Nanobody mutations against an acyl carrier protein from Rhodospirillales

The surface this nanobody covered was a largely hydrophobic patch of short helices and loops, with acidic side chains at its edges, on an acyl carrier protein from Rhodospirillales. The structures and binding effects described here all came from computation, and none was observed in an experiment.

Target sequence: MAFRASIKQFLVEEFMPDVSMGQIEDDFDLIANGVIDSLGLLKVIAWLESRHELSIDVMDMVPENFSSVGAINAYLNRAKQLTAA

Starting nanobody: QVQLQESGGGTVQPGGSLKLSCSAAPEFSDSLFLMGWFRQAPGQEREFVAGILWKIGRTYYADSVKGRFTISRDNAMNAVYLQMNSVKAEDTAVYYCAAWVFVYTESVPGLIIYWGQGTQVTVSS

Computed backbone of the complex, before any changes:
């Protein structure tokens, strides 16, 4: 249900090594602010699929699902509930 | 104005083959994340058909077309192709090219989805 800490840790390690996890606001737009570019989005998707054993549909590859910590966390909650059932 | 241009639609017999093409505007060359195909039959919602991650070439297919359709790309031409084999009546639809593009401007940075005008595919006996 709450994946925010692992998401923030991944983001710090991959994209923002000079920032602590606590400094990342849930609604901060990572794409609009240039933290995640096209290669970065591939890394986020690959990490989500590997870490959470998901197969992310192309229909879900939209900005509202991956643009912030809050968005990614909400997406994971929906995706894991559907696959866990 | 026109960001994606589809071609190749038409009438085909059941069991036949058809190839769709879509080219993206040249200014998208370095910003493409994903290109793909969607379709919409009358009275139906637009549904995903096939997609390809632009930089790495990883492909995705709807279950209804797996094994029959193949998506491919030509990076030099900024083009994506849908090879449709073993077509069925239920493949009749308007096929739309779509592109996920990273747009880096001072005012509107983000990921934008562009759509083509659509090309009709009709499978008739």
């Amino acid at each position: 249900m709450a994946f925010r800490a692992s998401i923030k840790q991944f983001l710090v390690e991959e994209f923002m090594p000079d920032v602590s996890m606590g400094q990342i606001e849930d609604d901060f737009d990572l794409i609009a602010n240039g933290v995640i570019d096209s290669l970065g989005l591939l890394k986020v998707i690959a990490w989500l699929e590997s870490r959470h054993e998901l197969s992310i549909d192309v229909m879900d590859m939209v900005p509202e699902n991956f643009s912030s910590v809050g968005a990614i966390n909400a997406y994971l909650n929906r995706a894991k509930q559907l696959t866990a059932a | 104005q026109v960001q994606l241009q589809e071609s190749g639609g038409g009438t085909v017999q059941p069991g036949g083959s058809l190839k769709l093409s879509c080219s993206a505007a040249p200014e998208f060359s370095d910003s493409l994340f994903l290109m793909g195909w969607f379709r919409q039959a009358p009275g139906q919602e637009r549904e995903f058909v096939a997609g390809i991650l632009w930089k790495i070439g990883r492909t995705y297919y709807a279950d209804s077309v797996k094994g029959r359709f193949t998506i491919s790309r030509d990076n030099a031409m900024n083009a994506v192709y849908l090879q449709m084999n073993s077509v069925k009546a239920e493949d009749t639809a308007v096929y739309y090219c779509a592109a996920w593009v990273f747009v880096y401007t001072e005012s509107v940075p983000g990921l934008i989805i562009y759509w083509g005008q659509g090309t009709q595919v009709t499978v008739s006996s």

Numbering runs sequentially along each chain, without an antibody scheme. In the starting model, the binder's CDR1 placed Phe33 among target Ser38, Leu41, Leu42, Ile45 and Met61. CDR2 reached target Leu42, Glu49, Val58 and Met61, framework phenylalanines covered target Val58 and Met59, and CDR3 stretched from target Ile31 to Pro63. Each design was one mutation of the parent, meaning the best design up to that point.

Modeling suggested that, upon p.Ile112Tyr in CDR3, the binder gained affinity for the target. Neither side chain made a steady contact there, so any benefit was presumably indirect, perhaps through the way the loop sat. Elsewhere, binder Leu32 gained a backbone hydrogen bond to target Ser38, and binder Lys55 settled against target Leu42. This design became the parent.

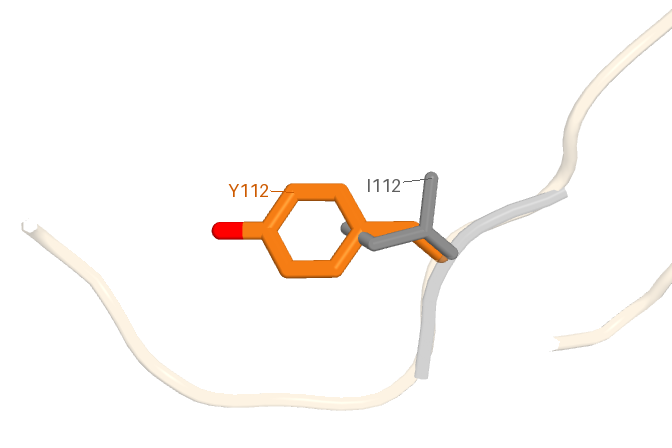
The p.Ile112Tyr site, with the old side chain gray and the new one orange; target residues are blue in these close-ups, though none was near enough to draw here. Dashes in these pictures mark polar contacts in a single prediction; some don't hold up in repeat predictions, and the text doesn't count them.

The CDR2 mutation p.Arg58Leu probably impaired binding. Arginine had formed a salt bridge with target Glu49, whereas the shorter, uncharged leucine found no steady partner. Binder Phe33 also came off target Ile45, and binder Lys55 off target Leu42. Losing the charge pair was the likeliest cause, and the parent kept its arginine.

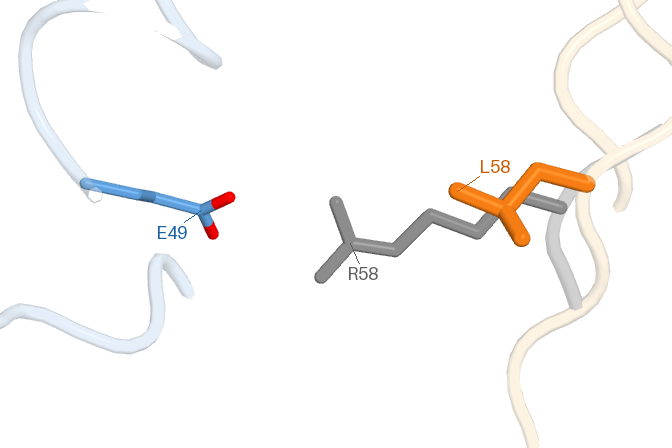
The p.Arg58Leu site with target Glu49.

Once p.Phe33Leu was introduced into CDR1, the nanobody became a much weaker binder in the prediction. The phenyl ring had nestled among target Leu41, Leu42, Ile45 and Met61, and with leucine the complex could not be placed reliably. A smaller side chain may have left this greasy hollow underfilled, and Phe33 stayed.

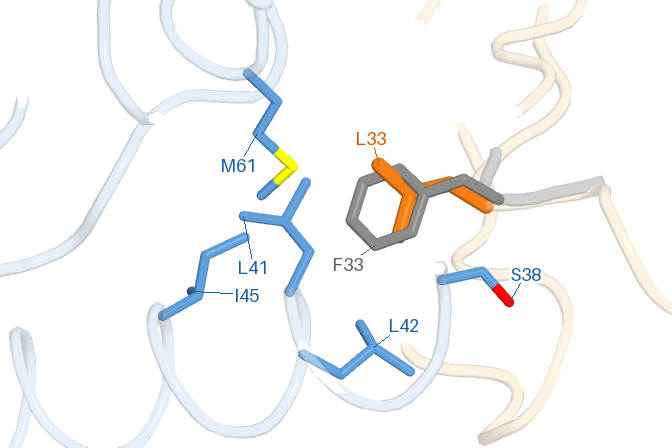
The p.Phe33Leu site with target Ser38, Leu41, Leu42, Ile45 and Met61.

With p.Ile56Pro in CDR2, predicted binding weakened. Isoleucine had rested on target Leu42, which proline only grazed. The binder also lost the Leu32 hydrogen bond and the contacts of Lys55 with target Leu42 and of Pro109 with target Ala32. Proline has less reach and constrains the backbone, either of which could have mattered. The mutation was dropped.

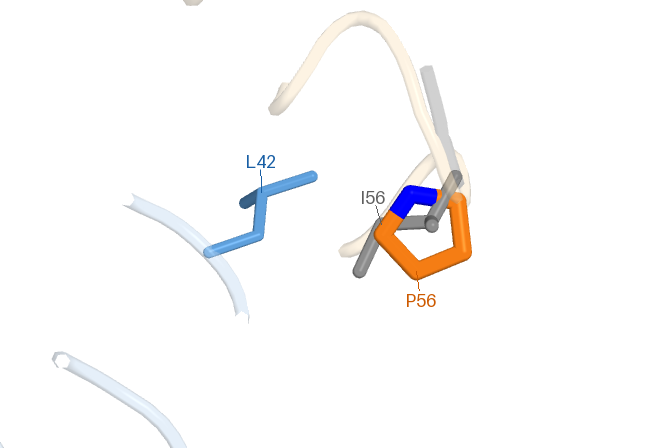
The p.Ile56Pro site with target Leu42.

For the CDR3 variant p.Phe102Leu, computed binding was far weaker than the parent's. Phe102 had lain across target Ile31, Asp37, Ser38 and Leu41, while the leucine design gave no trustworthy binding arrangement. Hydrophobicity alone seemed insufficient where a broad, flat ring had been, so the phenylalanine remained.

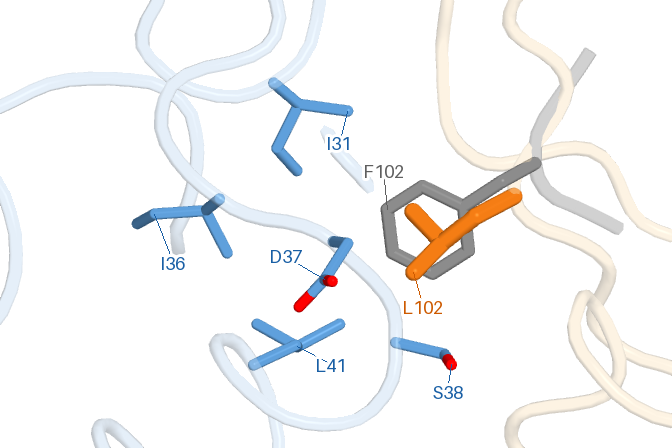
The p.Phe102Leu site with target Ile31, Ile36, Asp37, Ser38 and Leu41.

In the event of p.Leu111Lys in CDR3, affinity was expected to decrease. Leucine had leaned on target Pro63, a nonpolar surface with little to offer a charged group, and lysine held no steady contact. Binder Trp100, Tyr104 and Tyr112 picked up target Val62, Gly34 and Ile31, respectively, but the Leu32 hydrogen bond went, as did packing by binder Phe33 on target Ile45 and binder Ile56 on target Leu42. The parent stood.

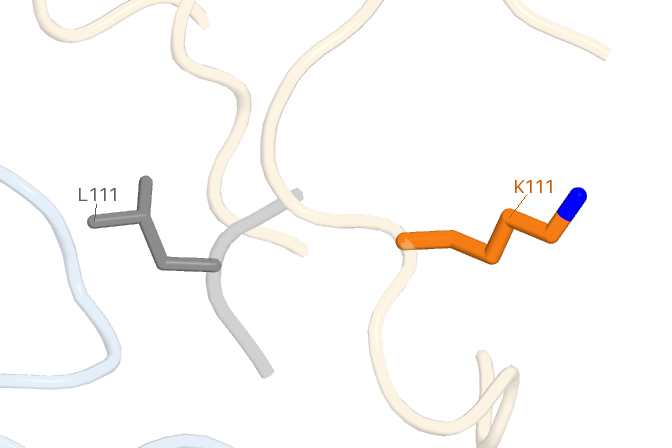
The p.Leu111Lys site, with the old binder laid onto the new pose and no target residue near enough to draw.

Modeling suggested that the binder retained its affinity after p.Tyr104Asn in CDR3. The tyrosine's hydrogen bond to the backbone of target Ile31 disappeared with nothing in its place, and binder Lys55 and Pro109 lost their packing too. The contacts did not explain why this cost so little. With no gain, the mutation was not carried forward.

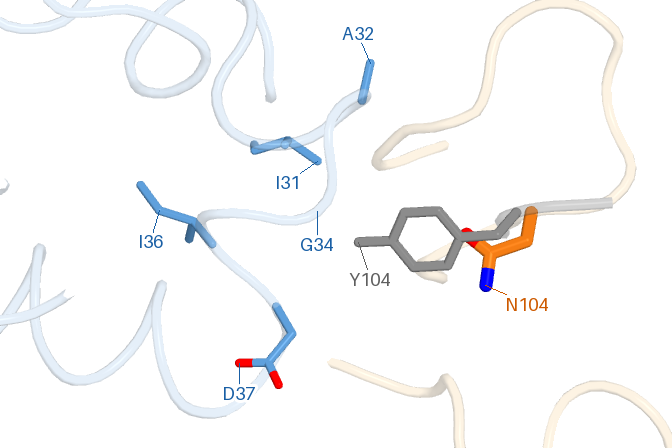
The p.Tyr104Asn site with target Ile31, Ala32, Gly34, Ile36 and Asp37.

The mutation p.Phe33Tyr probably impaired binding severely. It added only a hydroxyl to the ring lodged among target Leu41, Leu42, Ile45 and Met61, yet no dependable pose emerged. Taken with the leucine result, this suggested a snug nonpolar site that suited neither less bulk nor a polar tip. Phe33 was kept.

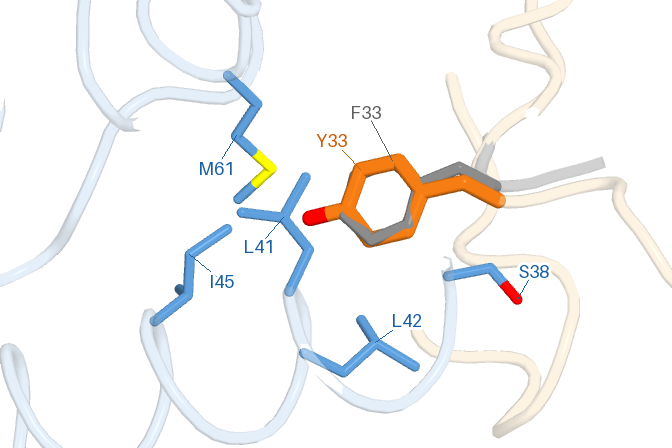
The p.Phe33Tyr site with target Ser38, Leu41, Leu42, Ile45 and Met61.

Once p.Arg58Asn was made, the nanobody was predicted to be a far weaker binder, and the model could not settle on a complex. Asparagine is polar but, like leucine, lacks the length and charge that had let arginine pair with target Glu49. Why it fared worse than leucine was unclear. It was discarded.

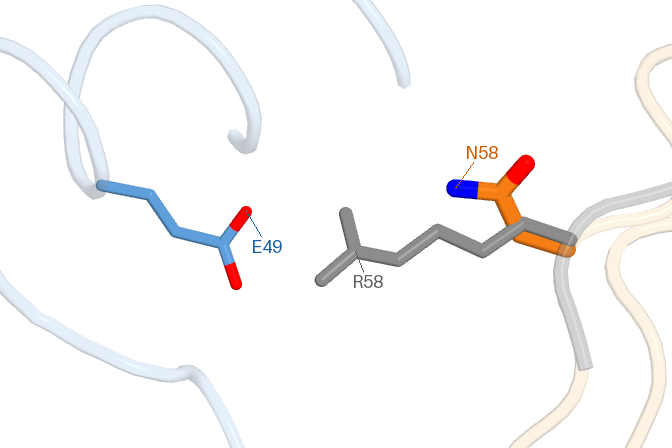
The p.Arg58Asn site with target Glu49.

With p.Leu32Asn in CDR1, modeled binding weakened sharply, leaving no credible pose to inspect. Binder Leu32 had bonded to target Ser38 through its backbone, which asparagine could in principle also do. The leucine side chain may therefore have helped shape the loop next to Phe33, and it was retained.

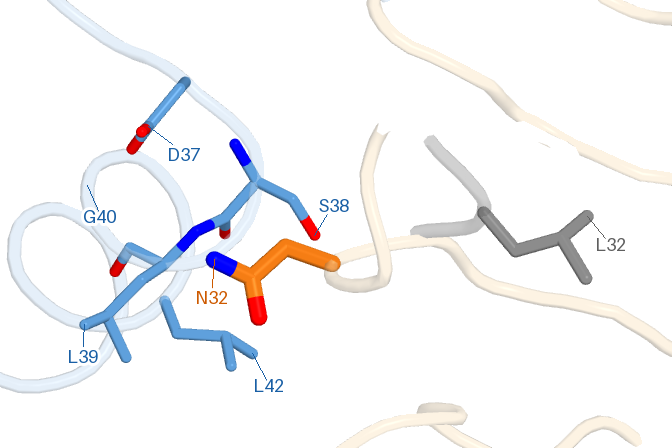
The p.Leu32Asn variant laid onto the earlier design's pose, with target Asp37, Ser38, Leu39, Gly40 and Leu42.

The p.Leu111Ala variant had weaker predicted binding than the parent. Alanine still touched target Pro63 and added Ile31, while binder Trp100 gained packing on target Leu41, Met61 and Val62. However, hydrogen bonds from binder Trp100 to the target Met61 backbone and from binder Leu32 to target Ser38 were lost, along with the Pro109 contact. Leucine, which stayed, may have set a spacing that neither alanine nor lysine preserved.

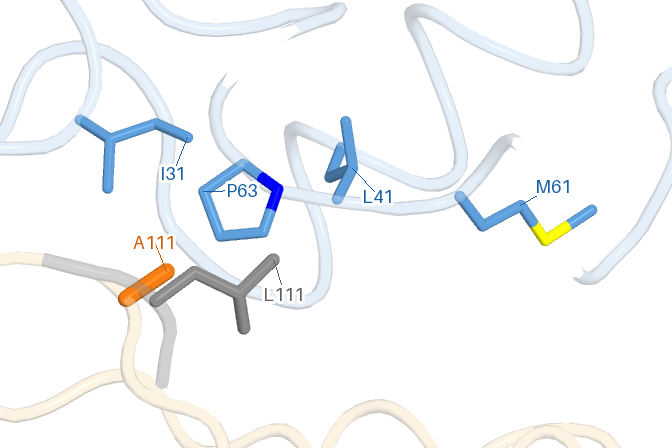
The p.Leu111Ala site with target Ile31, Leu41, Met61 and Pro63.

Given p.Leu32Ala, affinity was likely to fall. The backbone hydrogen bond to target Ser38 survived, but binder Phe33 slipped off target Ile45 and binder Lys55 off target Leu42. As with asparagine, this hinted that a sizable hydrophobic side chain supported the loop. The parent was unchanged.

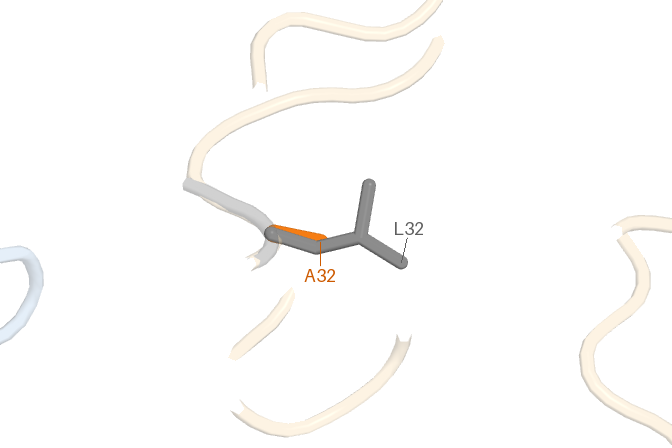
The p.Leu32Ala site, with no target residue near enough to draw.

Modeling suggested that p.Pro109Arg in CDR3 raised affinity for the target. Proline had simply rested on target Ala32, whereas arginine kept that contact and added a hydrogen bond to its backbone. Binder Tyr104 also closed onto target Ile31, Ala32 and Gly34, although binder Lys55 eased off target Leu42. Arginine can donate hydrogen bonds and proline cannot, which plausibly suited this exposed stretch of backbone. This became the new parent.

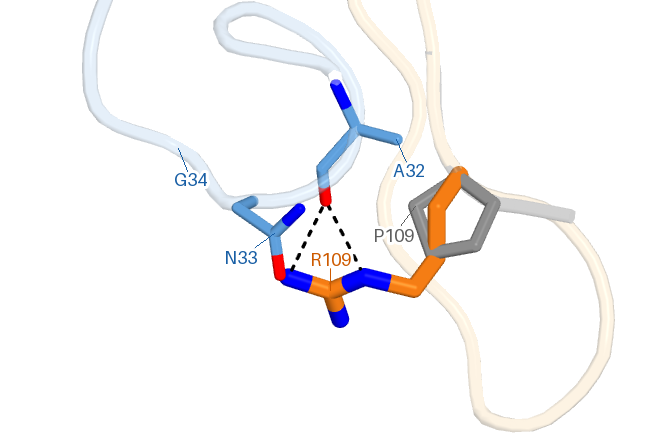
The p.Pro109Arg site with target Ala32, Asn33 and Gly34.

The mutation p.Tyr104Ile probably impaired binding. Isoleucine kept neither the tyrosine's hydrogen bond to target Ile31 nor its packing on Ile31, Ala32 and Gly34. Binder Arg109 moved onto target Ile31 and Gly34 but lost its own hydrogen bond, while binder Lys55 regained target Leu42 and Phe33 left target Ser38. Since asparagine had been tolerated earlier, either polarity mattered here or tyrosine had grown more important beside Arg109. Tyr104 stayed.

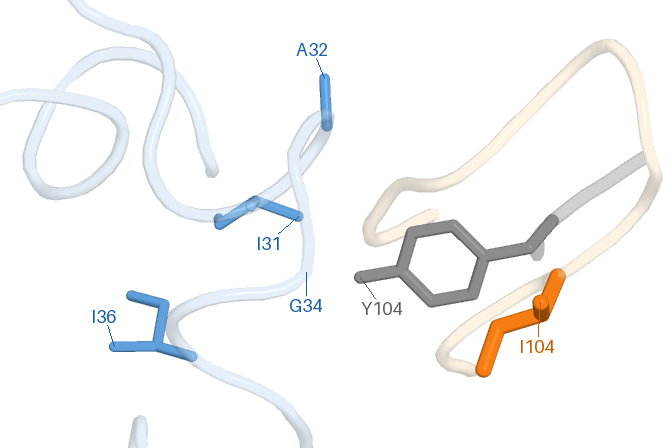
The p.Tyr104Ile site with target Ile31, Ala32, Gly34 and Ile36.

Once p.Lys55Arg was introduced into CDR2, the nanobody was computed to bind neither more tightly nor more weakly. Lysine had only brushed target Ser38, Leu39 and Leu42, and arginine lay more fully against both leucines. The charge was the same, and the added packing apparently counted for little. The parent kept lysine.

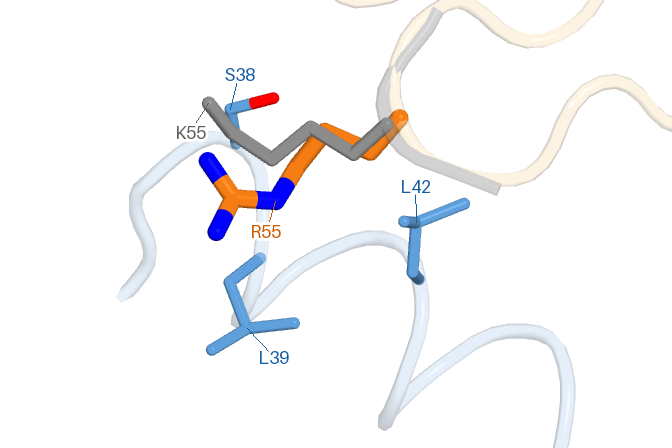
The p.Lys55Arg site with target Ser38, Leu39 and Leu42.

With p.Phe33Leu, now in the parent carrying Arg109, predicted binding weakened greatly. This time there was a pose to read: leucine held target Leu41 and Leu42 but no longer reached Ser38 or Met61. Binder Lys55 gained target Leu42, and binder Tyr104 lost target Gly34. This supported the idea that the full ring was needed to span the hollow, and Phe33 remained.

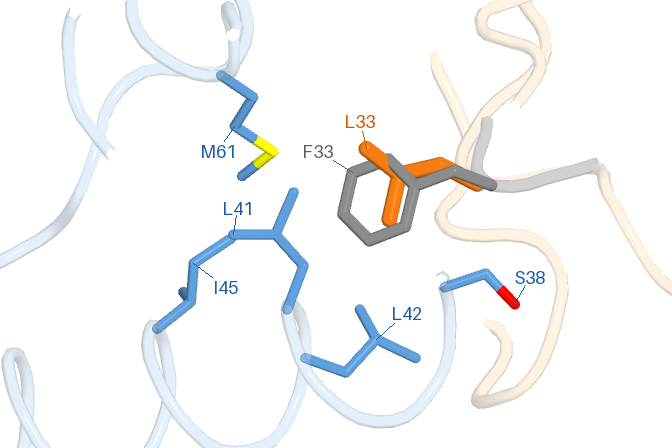
The p.Phe33Leu site in the Arg109 parent, with target Ser38, Leu41, Leu42, Ile45 and Met61.

For p.Trp100Arg in CDR3, modeled binding was stronger than the parent's. Tryptophan had packed on target Val58 and hydrogen-bonded to the Met61 backbone, and arginine traded these for packing on target Val62. Binder Leu53 gained target Met61, while Phe33 lost target Ser38. Removing the bulky ring may have let the surfaces settle differently, but no salt bridge appeared and the contacts did not clearly explain the gain. The design became the parent.

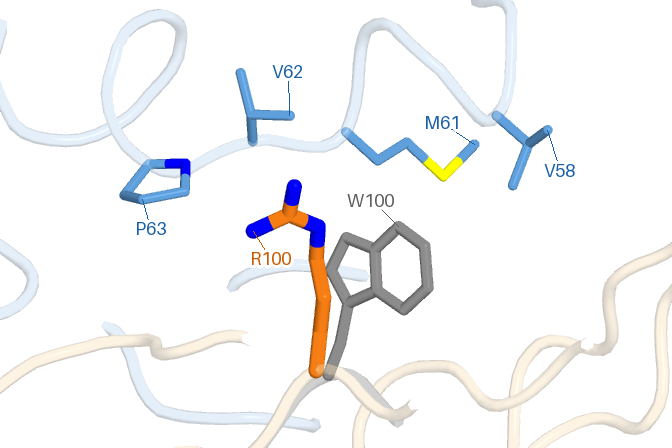
The p.Trp100Arg site with target Val58, Met61, Val62 and Pro63.

In the event of p.Leu32Ile, affinity was expected to stay put. The backbone hydrogen bond to target Ser38 persisted, and no other contact changed. Unlike alanine or asparagine, isoleucine matches leucine's size and hydrophobicity, consistent with a supporting role in the loop. The parent kept leucine.

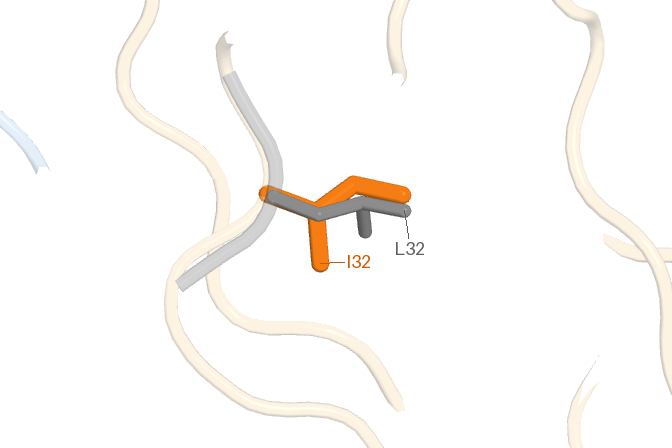
The p.Leu32Ile site, with no target residue near enough to draw.

Modeling suggested that, upon p.Gly110Tyr in CDR3, the binder lost a great deal of affinity. Glycine had just skimmed target Ile31, and tyrosine made no steady contact. Binder Phe33 regained target Ser38, but binder Tyr104 lost its hydrogen bond to target Ile31 and its packing on Ala32 and Gly34. The loop may have needed glycine's small size or backbone freedom, and the mutation was dropped.

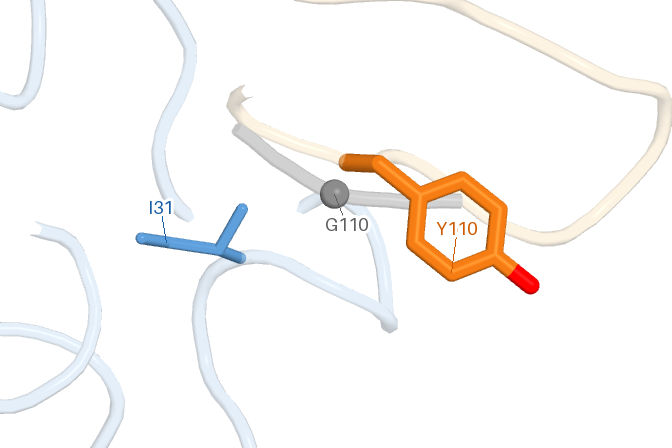
The p.Gly110Tyr site with target Ile31.

The best design overall combined p.Ile112Tyr, p.Pro109Arg and p.Trp100Arg, all in CDR3. It was predicted to bind far better than the starting nanobody, although its modeled interface was only moderately confident.

Final nanobody: QVQLQESGGGTVQPGGSLKLSCSAAPEFSDSLFLMGWFRQAPGQEREFVAGILWKIGRTYYADSVKGRFTISRDNAMNAVYLQMNSVKAEDTAVYYCAARVFVYTESVRGLYIYWGQGTQVTVSS

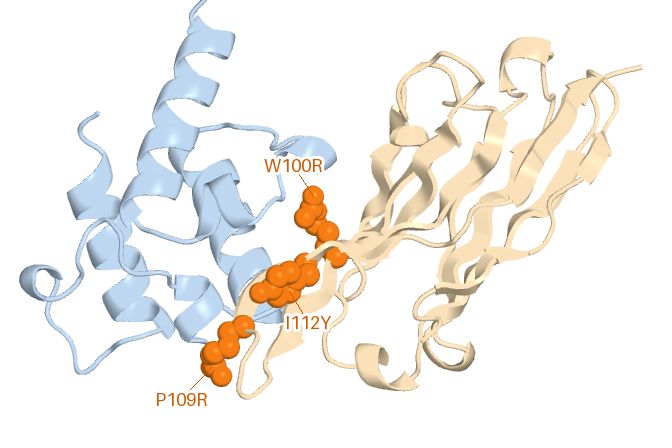
The whole final complex, with the target pale blue, the binder pale orange and the side chains that differ from the start as orange spheres.

The predictions favored a binder anchored by Phe33, against target Leu41, Leu42 and Met61, and Phe102, across target Ile31, Asp37, Ser38 and Leu41, with Arg58 reaching target Glu49. Around these they favored hydrophobic bulk in the binder: leucine or isoleucine at 32, isoleucine at 56 against target Leu42, and leucine at 111 against target Pro63. The target backbone at Ile31 and Ala32 suited hydrogen-bonding partners such as binder Tyr104 and Arg109. Arginine at binder position 100 and tyrosine at 112 were also preferred, for less clear reasons, while 55 accepted either lysine or arginine. The changes to avoid, by these predictions, were shrinking either phenylalanine, adding a hydroxyl at 33, removing the charge at 58, putting small or polar residues at 32 or 111, and placing proline at 56, isoleucine at 104 or a bulky ring at 110.